Antibody Fv design against the sulfur carrier protein ThiS

The target was the sulfur carrier protein ThiS from Lachnospiraceae.

Target sequence: MVTVNGKYLDVAGQNLAAFLEESGYKPVRIVVEINEEIIPRETYADITFNDGDCVEVVSFMGGGAL

Starting Fv, numbered sequentially along each chain: VH: QVQLVQSGAEVKKPGSSVKVSCKASGYTLNSKALEWVRQAPGQGLEWMGIILPIYGITDYNQRFKGRVTITADESTSTAYMELSSLRSEDTAVYYCARQAGFRSGELDLWGQGTLVTVSS VL: DIVMTQTPLSLSVTPGQPASISCRSSQSLVNSNGYNYLHWYLQKPGQSPQLLIYEASKRASGVPDRFSGSGSGTDFTLKISRVEAEDVGVYYCMQSFTSTRTFGQGTKLEIK

Here is the predicted structure of the unmutated complex.
């Protein structure tokens, strides 16, 4: 199980870039953080979710940071 | 092991500029946002601005109105804050601080601080 | 800007006694995700600030369990169940709800 924005999803083994596209995210409008580390946009296609990953997808429109 | 180490104290004249460095070690500078906070003598904490080093995206406290420039250089693992048109009111200890998590924005790691004294 | 108001501004406590510090924000710090964007820091004499509590109620790594945070929205409280000598310093709340972060004025804790 992977946690994405506080919700458990059965996406372990899936590609990050594909997941973001299927979910309707625009890479230039978000920051992706896995296990409290920001992931470079140019590497999204190279990242596969691991079981137990904590993922935050943060838009520039929300509270908290930028 | 994980630390932010800042440049040394500076004495400046009014109207000049100061550039304070903040070197990250023990973690990847681009993996976290970095903020700058200052503290005038005997006073509280004042937020100056934030940088997301991975994209070079910044946001500043409008109180400083274009006098603050924050930059980062991943190749040297160092961030910088430059404050221009210095006034005596800018005398303060300047801190860099790292966000633990981008969503929540808490500052889990602080530099040792850099005293900047502006005297006429 | 969001105004953060701390009370009291100064607190003198006998060792072993409890302490309580209030922080109020001029607008709600709870986002639609249910997160409280309120954090507490301690600045010990001569030191940089250190994180104590994040997201209103979560203790940072290494922070003793005598420190606890509570509250939501606009009213937040930091409690120390039994004050120790090493707890002296200035306590600050900070909001990260908006891009322009703001701090409370600070609460100085002294040992009586």
């Amino acid at each position: 199980m992977v946690t994405v924005n506080g919700k458990y999803l059965d996406v372990a083994g899936q590609n990050l870039a594909a997941f973001l596209e299927e979910s309707g995210y625009k890479p230039v409008r978000i920051v992706v953080e896995i296990n409290e580390e920001i992931i470079p946009r140019e590497t999204y296609a190279d990242i596969t979710f691991n079981d137990g990953d904590c993922v935050e997808v943060v838009s520039f429109m929300g509270g908290g940071a930028l | 092991q994980v630390q932010l180490v800042q440049s040394g104290a500076e004495v400046k004249k009014p109207g000049s500029s100061v550039k304070v460095s903040c070197k990250a070690s023990g973690y990847t500078l681009n993996s976290k946002a970095l903020e700058w906070v200052r503290q005038a003598p005997g006073q509280g904490l004042e937020w100056m601005g934030i940088i997301l080093p991975i994209y070079g995206i910044t946001d500043y406290n409008q109180r400083f109105k274009g006098r603050v420039t924050i930059t980062a250089d991943e190749s040297t693992s160092t961030a910088y804050m430059e404050l221009s048109s210095l006034r005596s009111e800018d005398t303060a200890v300047y801190y860099c601080a790292r966000q633990a998590g981008f969503r929540s924005g808490e500052l889990d790691l602080w530099g040792q601080g850099t005293l900047v004294t502006v005297s006429s | 800007d969001i105004v953060m108001t701390q009370t009291p501004l100064s607190l003198s406590v006998t060792p072993g006694q409890p302490a309580s510090i209030s922080c109020r924000s001029s607008q709600s710090l709870v986002n639609s995700n249910g997160y409280n964007y309120l954090h507490w820091y301690l600045q010990k004499p001569g030191q940089s600030p250190q994180l104590l509590i994040y997201e209103a109620s979560k203790r940072a790594s290494g922070v003793p369990d005598r420190f606890s945070g509570s509250g939501s929205g606009t009213d937040f409280t930091l409690k120390i169940s039994r004050v120790e000598a090493e707890d002296v310093g200035v306590y600050y709340c900070m909001q990260s709800f908006t891009s322009t972060r703001t701090f409370g004025q600070g609460t100085k804790l002294e040992i009586k």

All structures and binding effects here were predicted by a model, and experiments might show something different.

The first variant, heavy-chain D59Y in CDR-H2, ranked about the same as the starting design. The aspartate had only grazed target L66, whereas the tyrosine reached the backbone of target F60 with a hydrogen bond. That bond brought no evident gain, and the starting design remained the parent sequence, the best so far and the basis for the next edit.

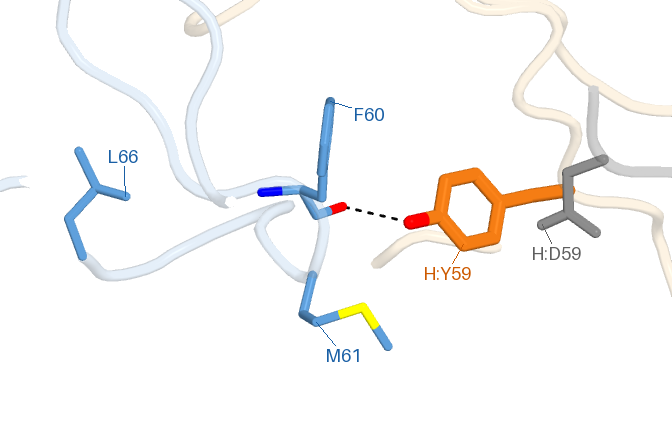
Heavy-chain D59Y near target F60, M61 and L66, with the old side chain in gray, the new one in orange and target residues in blue. In every panel, a dashed line is a polar contact in that particular model; a bond that most other predictions lack is treated as absent in the text.

Heavy-chain K32E, in CDR-H1, was predicted to bind far more weakly and was dropped. The lysine had donated a hydrogen bond to the backbone of target E36, and without it the complex could not be modelled reliably. Glutamate cannot donate that bond, and it removed a positive charge that probably suited the acidic target residues E36 and E37.

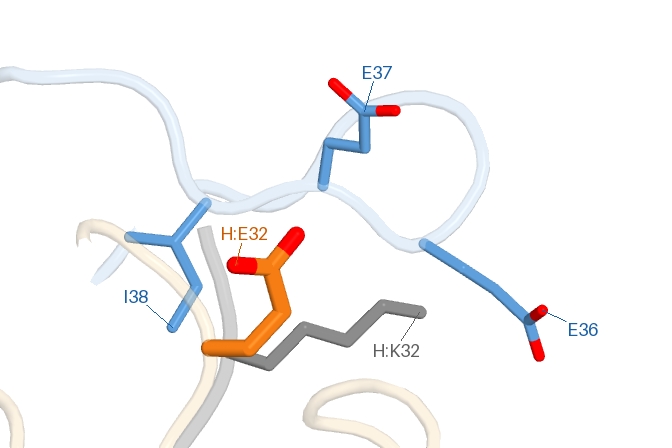
Heavy-chain K32E laid onto the pose of the parent sequence, beside target E36, E37 and I38.

With heavy-chain Q99N in CDR-H3, predicted affinity rose. Neither the glutamine nor the shorter asparagine held a consistent contact with the target, so the contacts did not explain the gain. This variant became the parent sequence.

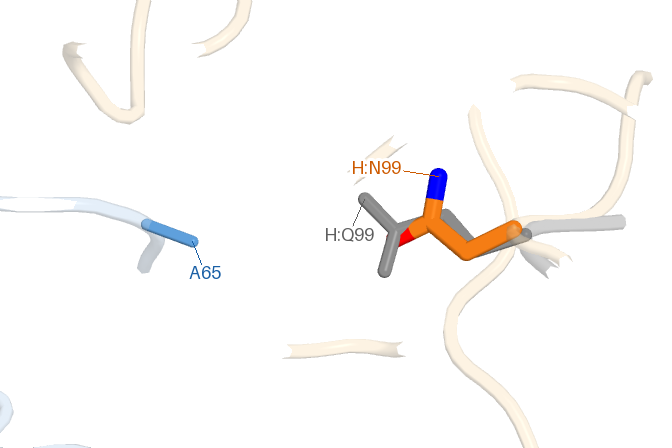
Heavy-chain Q99N with target A65.

Heavy-chain S31F, in CDR-H1, ranked worse and was not kept. The main-chain hydrogen bond with target I38 survived, but the serine's hydrogen bond to target E37 gave way to ring packing on that residue. Heavy-chain Y55 also lost its bond to the backbone of target R41 and came to rest against target I38. The cost may have come from these changes together, with no clear share for either site.

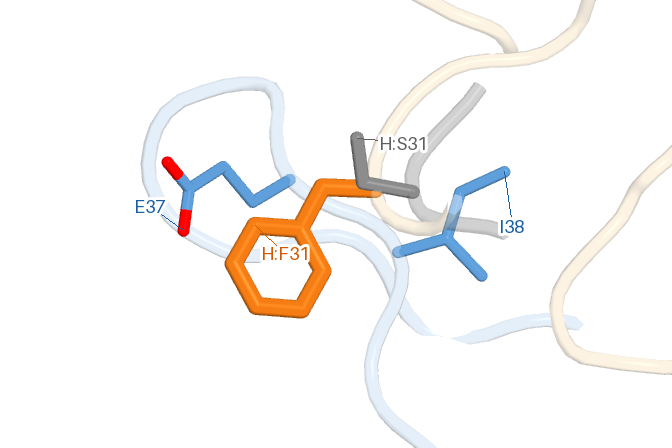
Heavy-chain S31F beside target E37 and I38.

Predicted affinity fell sharply with heavy-chain K32V, and the parent sequence was retained. As with glutamate, the side chain that had bonded to the backbone of target E36 was gone, and no dependable binding arrangement emerged. Because valine is uncharged, repulsion alone could not account for both results, which pointed to the loss of the lysine itself.

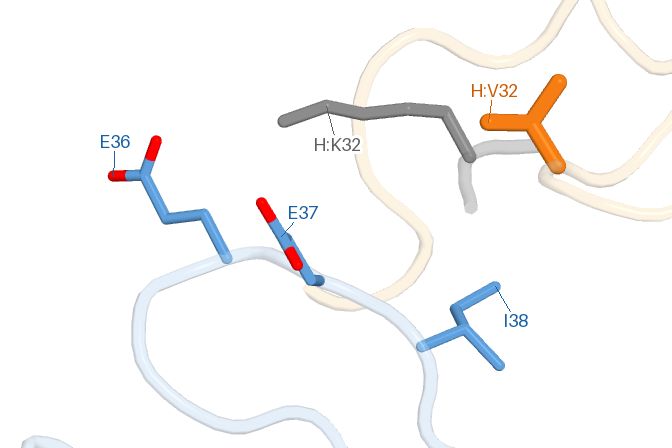
Heavy-chain K32V beside target E36, E37 and I38.

Heavy-chain I57P, in CDR-H2, left predicted binding essentially unchanged. The isoleucine had lain against target F60, while the proline merely brushed target G64. This hydrophobic contact appeared to be dispensable, but removing it offered no advantage, so the isoleucine stayed.

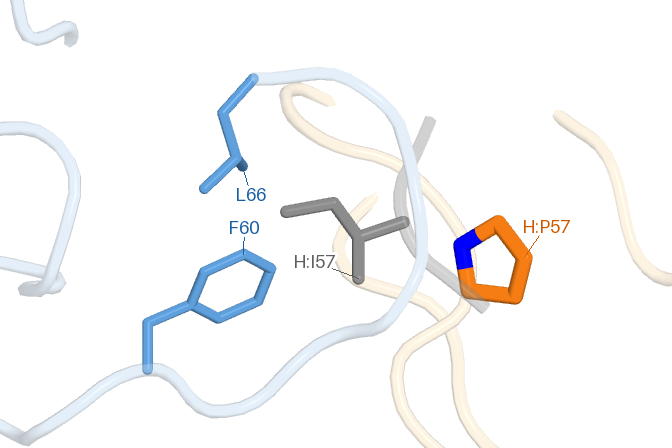
Heavy-chain I57P near target F60 and L66.

The CDR-H3 variant heavy-chain F102Y ranked level with the parent sequence and was not adopted. Like the phenylalanine, the tyrosine nestled against target V31, V58 and L66 and bonded through its backbone to target E33. It added packing against E33 as well. The shared aromatic ring seemed to do the work on this largely nonpolar patch, with the hydroxyl simply tolerated.

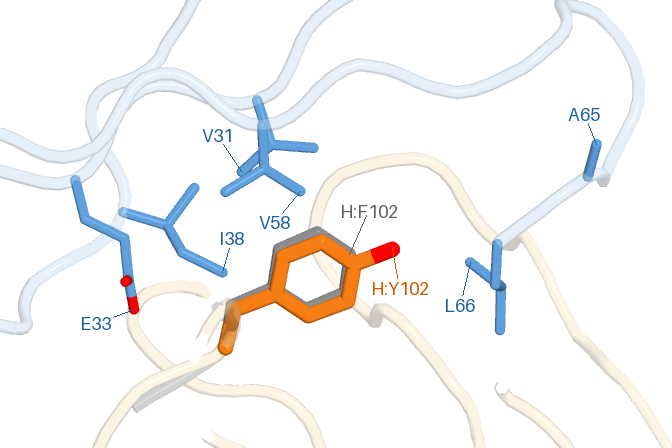
Heavy-chain F102Y among target V31, E33, I38, V58, A65 and L66.

Light-chain Y35V, in CDR-L1, made no appreciable difference to predicted affinity. The tyrosine's hydrogen bond to target E56 disappeared, and the valine found no lasting partner. Meanwhile heavy-chain R103 gained hydrogen bonds to target N5 and the backbone of target V57, which may have offset the loss. The parent sequence kept its tyrosine.

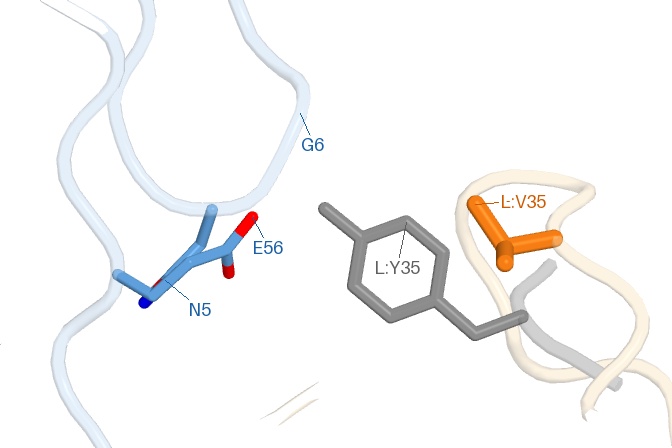
Light-chain Y35V near target N5, G6 and E56.

Heavy-chain E106R, in CDR-H3, was predicted to improve binding. The glutamate had sat close to target E36, negative charge against negative charge, and the arginine formed a salt bridge with that same residue. Packing also appeared between heavy-chain L52 and target L66, heavy-chain I57 and target G64, and heavy-chain F102 and target E33. Turning repulsion into attraction was the likeliest source of the gain, and the edit joined Q99N in the parent sequence.

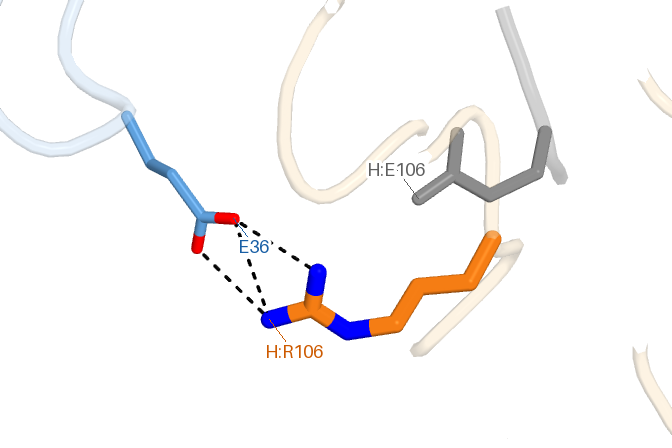
Heavy-chain E106R beside target E36.

The paired CDR-H3 edits heavy-chain N99R/G105R gave a variant predicted to bind more tightly. Neither position had engaged the target steadily before. Now R99 formed a salt bridge with target E33, while R105 lightly touched target A65 and L66. Heavy-chain F102 shifted its packing away from target V31 and E33 and toward E56 and L66, heavy-chain I57 left target G64, and light-chain N33 gained a hydrogen bond to the backbone of target N5. Pairing another target carboxylate with a long, positive side chain was a plausible explanation, but neither edit was tested alone, so the credit belonged to the pair. Both were carried forward.

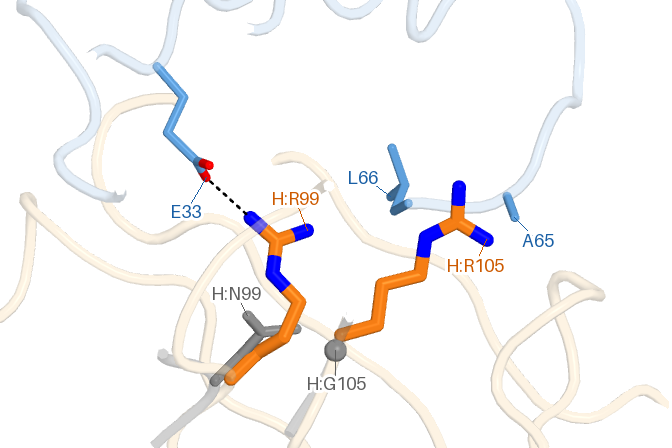
Heavy-chain N99R/G105R with target E33, A65 and L66.

Predicted affinity held steady with light-chain F97Y in CDR-L3. In this background either ring made only glancing contact with target A65, and the added hydroxyl found no partner on the target. The edit was left out.

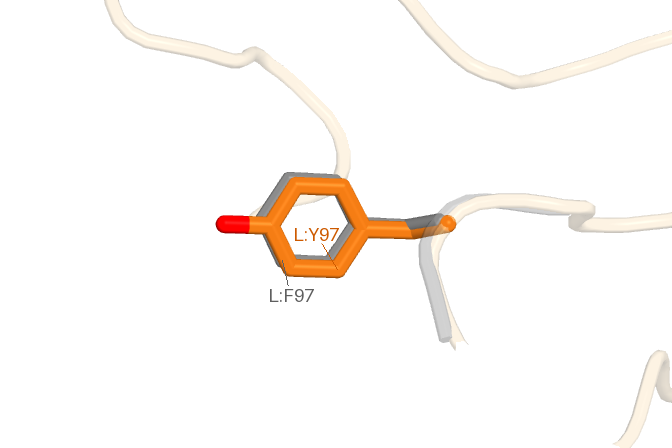
Light-chain F97Y, with no target residue close enough to be drawn.

Heavy-chain A33L, in CDR-H1, was predicted to impair binding and was discarded. The alanine had scarcely reached target I38, whereas the leucine pressed against target L66. Heavy-chain R99 exchanged its salt bridge with target E33 for a hydrogen bond to the backbone of L66. Heavy-chain F102 moved off target L66 onto V31 and E33, and heavy-chain L52 lost its packing on target V31. The extra bulk seemed to gain its own contact by displacing more useful ones.

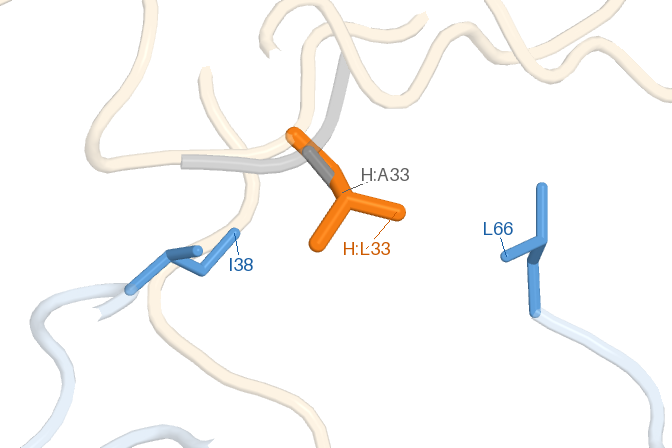
Heavy-chain A33L near target I38 and L66.

The variant carrying heavy-chain I50L/L52R in CDR-H2 ranked worse. Position 50 went from packing against target L66 to hardly meeting it. At position 52, arginine kept the leucine's contact with target V31 but replaced packing on L66 with a hydrogen bond to its backbone, which heavy-chain R99 now also bonded. Poorer hydrophobic cover for the L66 side chain was a likely cause, although the effects of the two edits could not be separated. Neither was kept.

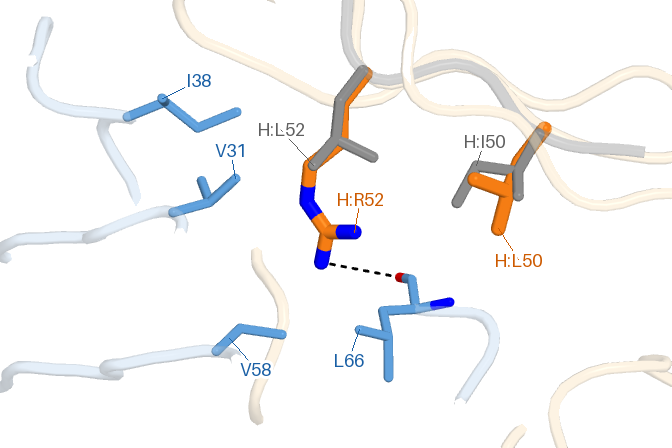
Heavy-chain I50L/L52R with target V31, I38, V58 and L66.

Light-chain S99K, in CDR-L3, was predicted to bind about as tightly as the parent sequence. The serine had hydrogen-bonded to the backbone of target A65. The lysine bonded to the backbone of target G63 instead and lay along G63, G64 and A65. The broader contact earned nothing, perhaps because ordering a flexible side chain against a glycine-rich tail has its own cost, and the serine remained.

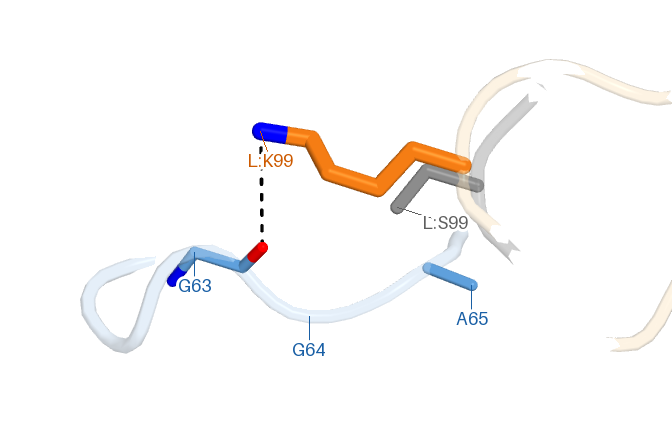
Light-chain S99K alongside target G63, G64 and A65.

Heavy-chain S31Y ranked neither better nor worse and was not taken forward. Like phenylalanine earlier, tyrosine traded the hydrogen bond to target E37 for packing and preserved the main-chain bond with target I38. The serine's side-chain bond therefore did not look essential. This time heavy-chain Y55 kept its bond to target R41, which might explain the different outcomes, though the parent sequence had also changed in between.

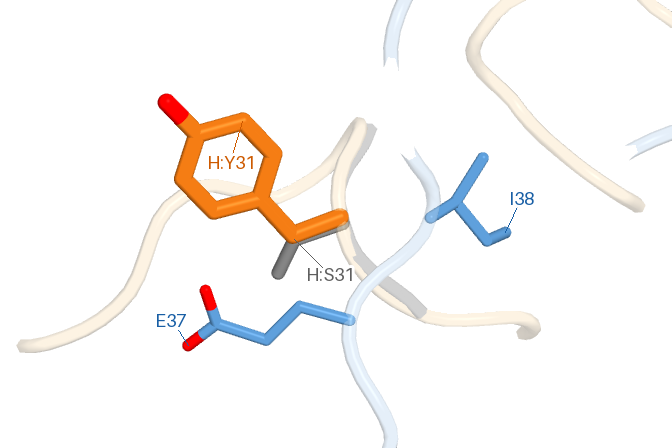
Heavy-chain S31Y beside target E37 and I38.

With light-chain N33P in CDR-L1, predicted binding stayed much as it was. The asparagine had hydrogen-bonded to target K7 and the backbone of target N5 and rested against target G6, while the proline made no stable contact. Those interactions apparently added little net benefit, as can happen when polar groups are equally well satisfied by water. The parent sequence was unchanged.

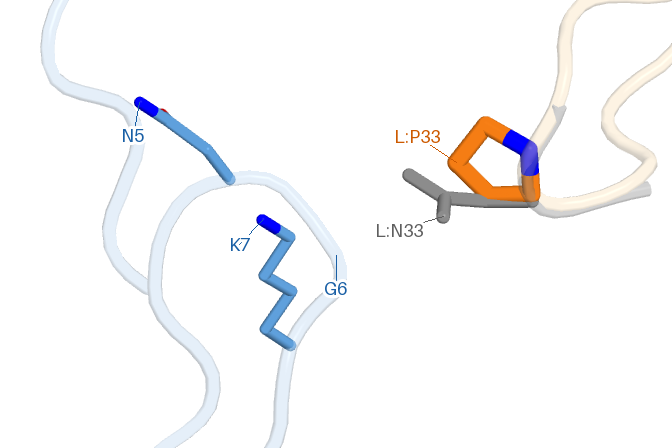
Light-chain N33P near target N5, G6 and K7.

Predicted affinity fell with heavy-chain I54W in CDR-H2. The isoleucine had fitted against both I38 and P40 of the target, but the tryptophan retained only P40. Its broad, flat ring probably matched this nonpolar spot less well than a compact branched side chain, and the edit was rejected.

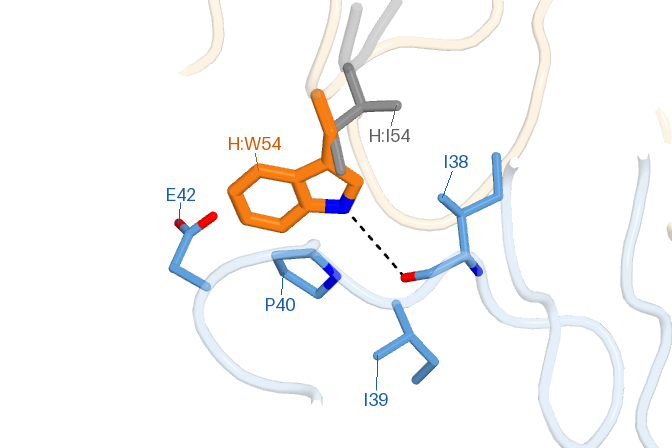
Heavy-chain I54W with target I38, I39, P40 and E42.

Heavy-chain S104L, in CDR-H3, ranked on a par with the parent sequence and was set aside. The serine had made marginal contact with target E36, and the leucine had no persistent contact at all. Neighboring heavy-chain R105 gained packing on target L66, without a discernible benefit.

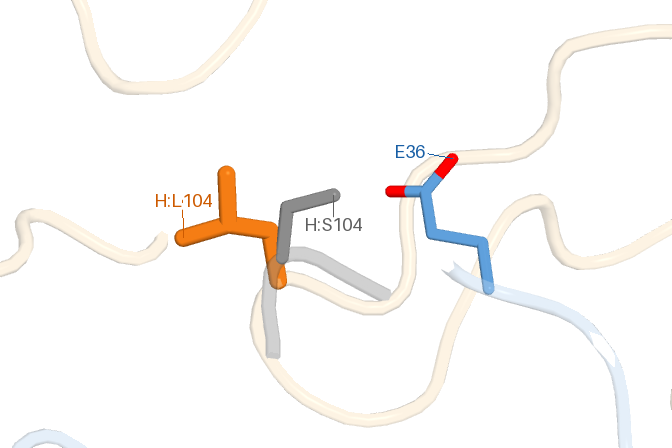
Heavy-chain S104L near target E36.

The best design overall carried heavy-chain Q99R/G105R/E106R, with position 99 having passed through asparagine. It ranked far better than the starting design, and its interface was predicted with confidence.

Final sequence: VH: QVQLVQSGAEVKKPGSSVKVSCKASGYTLNSKALEWVRQAPGQGLEWMGIILPIYGITDYNQRFKGRVTITADESTSTAYMELSSLRSEDTAVYYCARRAGFRSRRLDLWGQGTLVTVSS VL: DIVMTQTPLSLSVTPGQPASISCRSSQSLVNSNGYNYLHWYLQKPGQSPQLLIYEASKRASGVPDRFSGSGSGTDFTLKISRVEAEDVGVYYCMQSFTSTRTFGQGTKLEIK

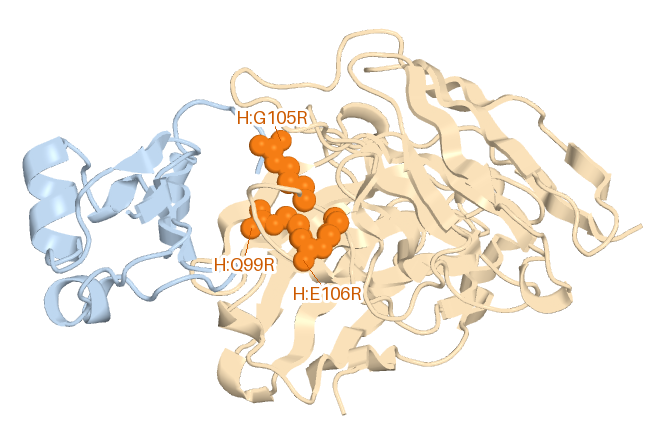
The whole final complex, with the target in pale blue, the binder in pale orange and the side chains that differ from the start as orange spheres.

The predictions chiefly favored positive charge facing the target's acidic stretch of E33, E36 and E37. That meant lysine at heavy-chain 32 to bond the backbone of E36, arginine at heavy-chain 106 to pair with its side chain, and the jointly introduced arginines at heavy-chain 99 and 105, of which R99 paired with E33. Around the nonpolar surface they favored keeping the aliphatic heavy-chain I50 and L52 against target L66 and heavy-chain I54 against target I38 and P40. Either phenylalanine or tyrosine served at heavy-chain 102 beside target V58 and L66. Alanine was preferred at heavy-chain 33, and neither aromatic replacement surpassed serine at heavy-chain 31, whose backbone paired with target I38.

The predictions argued most strongly against replacing heavy-chain K32. They also disfavored an acidic side chain near target E36, more bulk at heavy-chain 33 or 54, phenylalanine at heavy-chain 31, and the combined heavy-chain I50L/L52R edit. The edits tried at heavy-chain 57, 59 and 104 and at light-chain 33, 35, 97 and 99 were neutral even when contacts came or went, so an added contact was not in itself a sign of higher predicted affinity.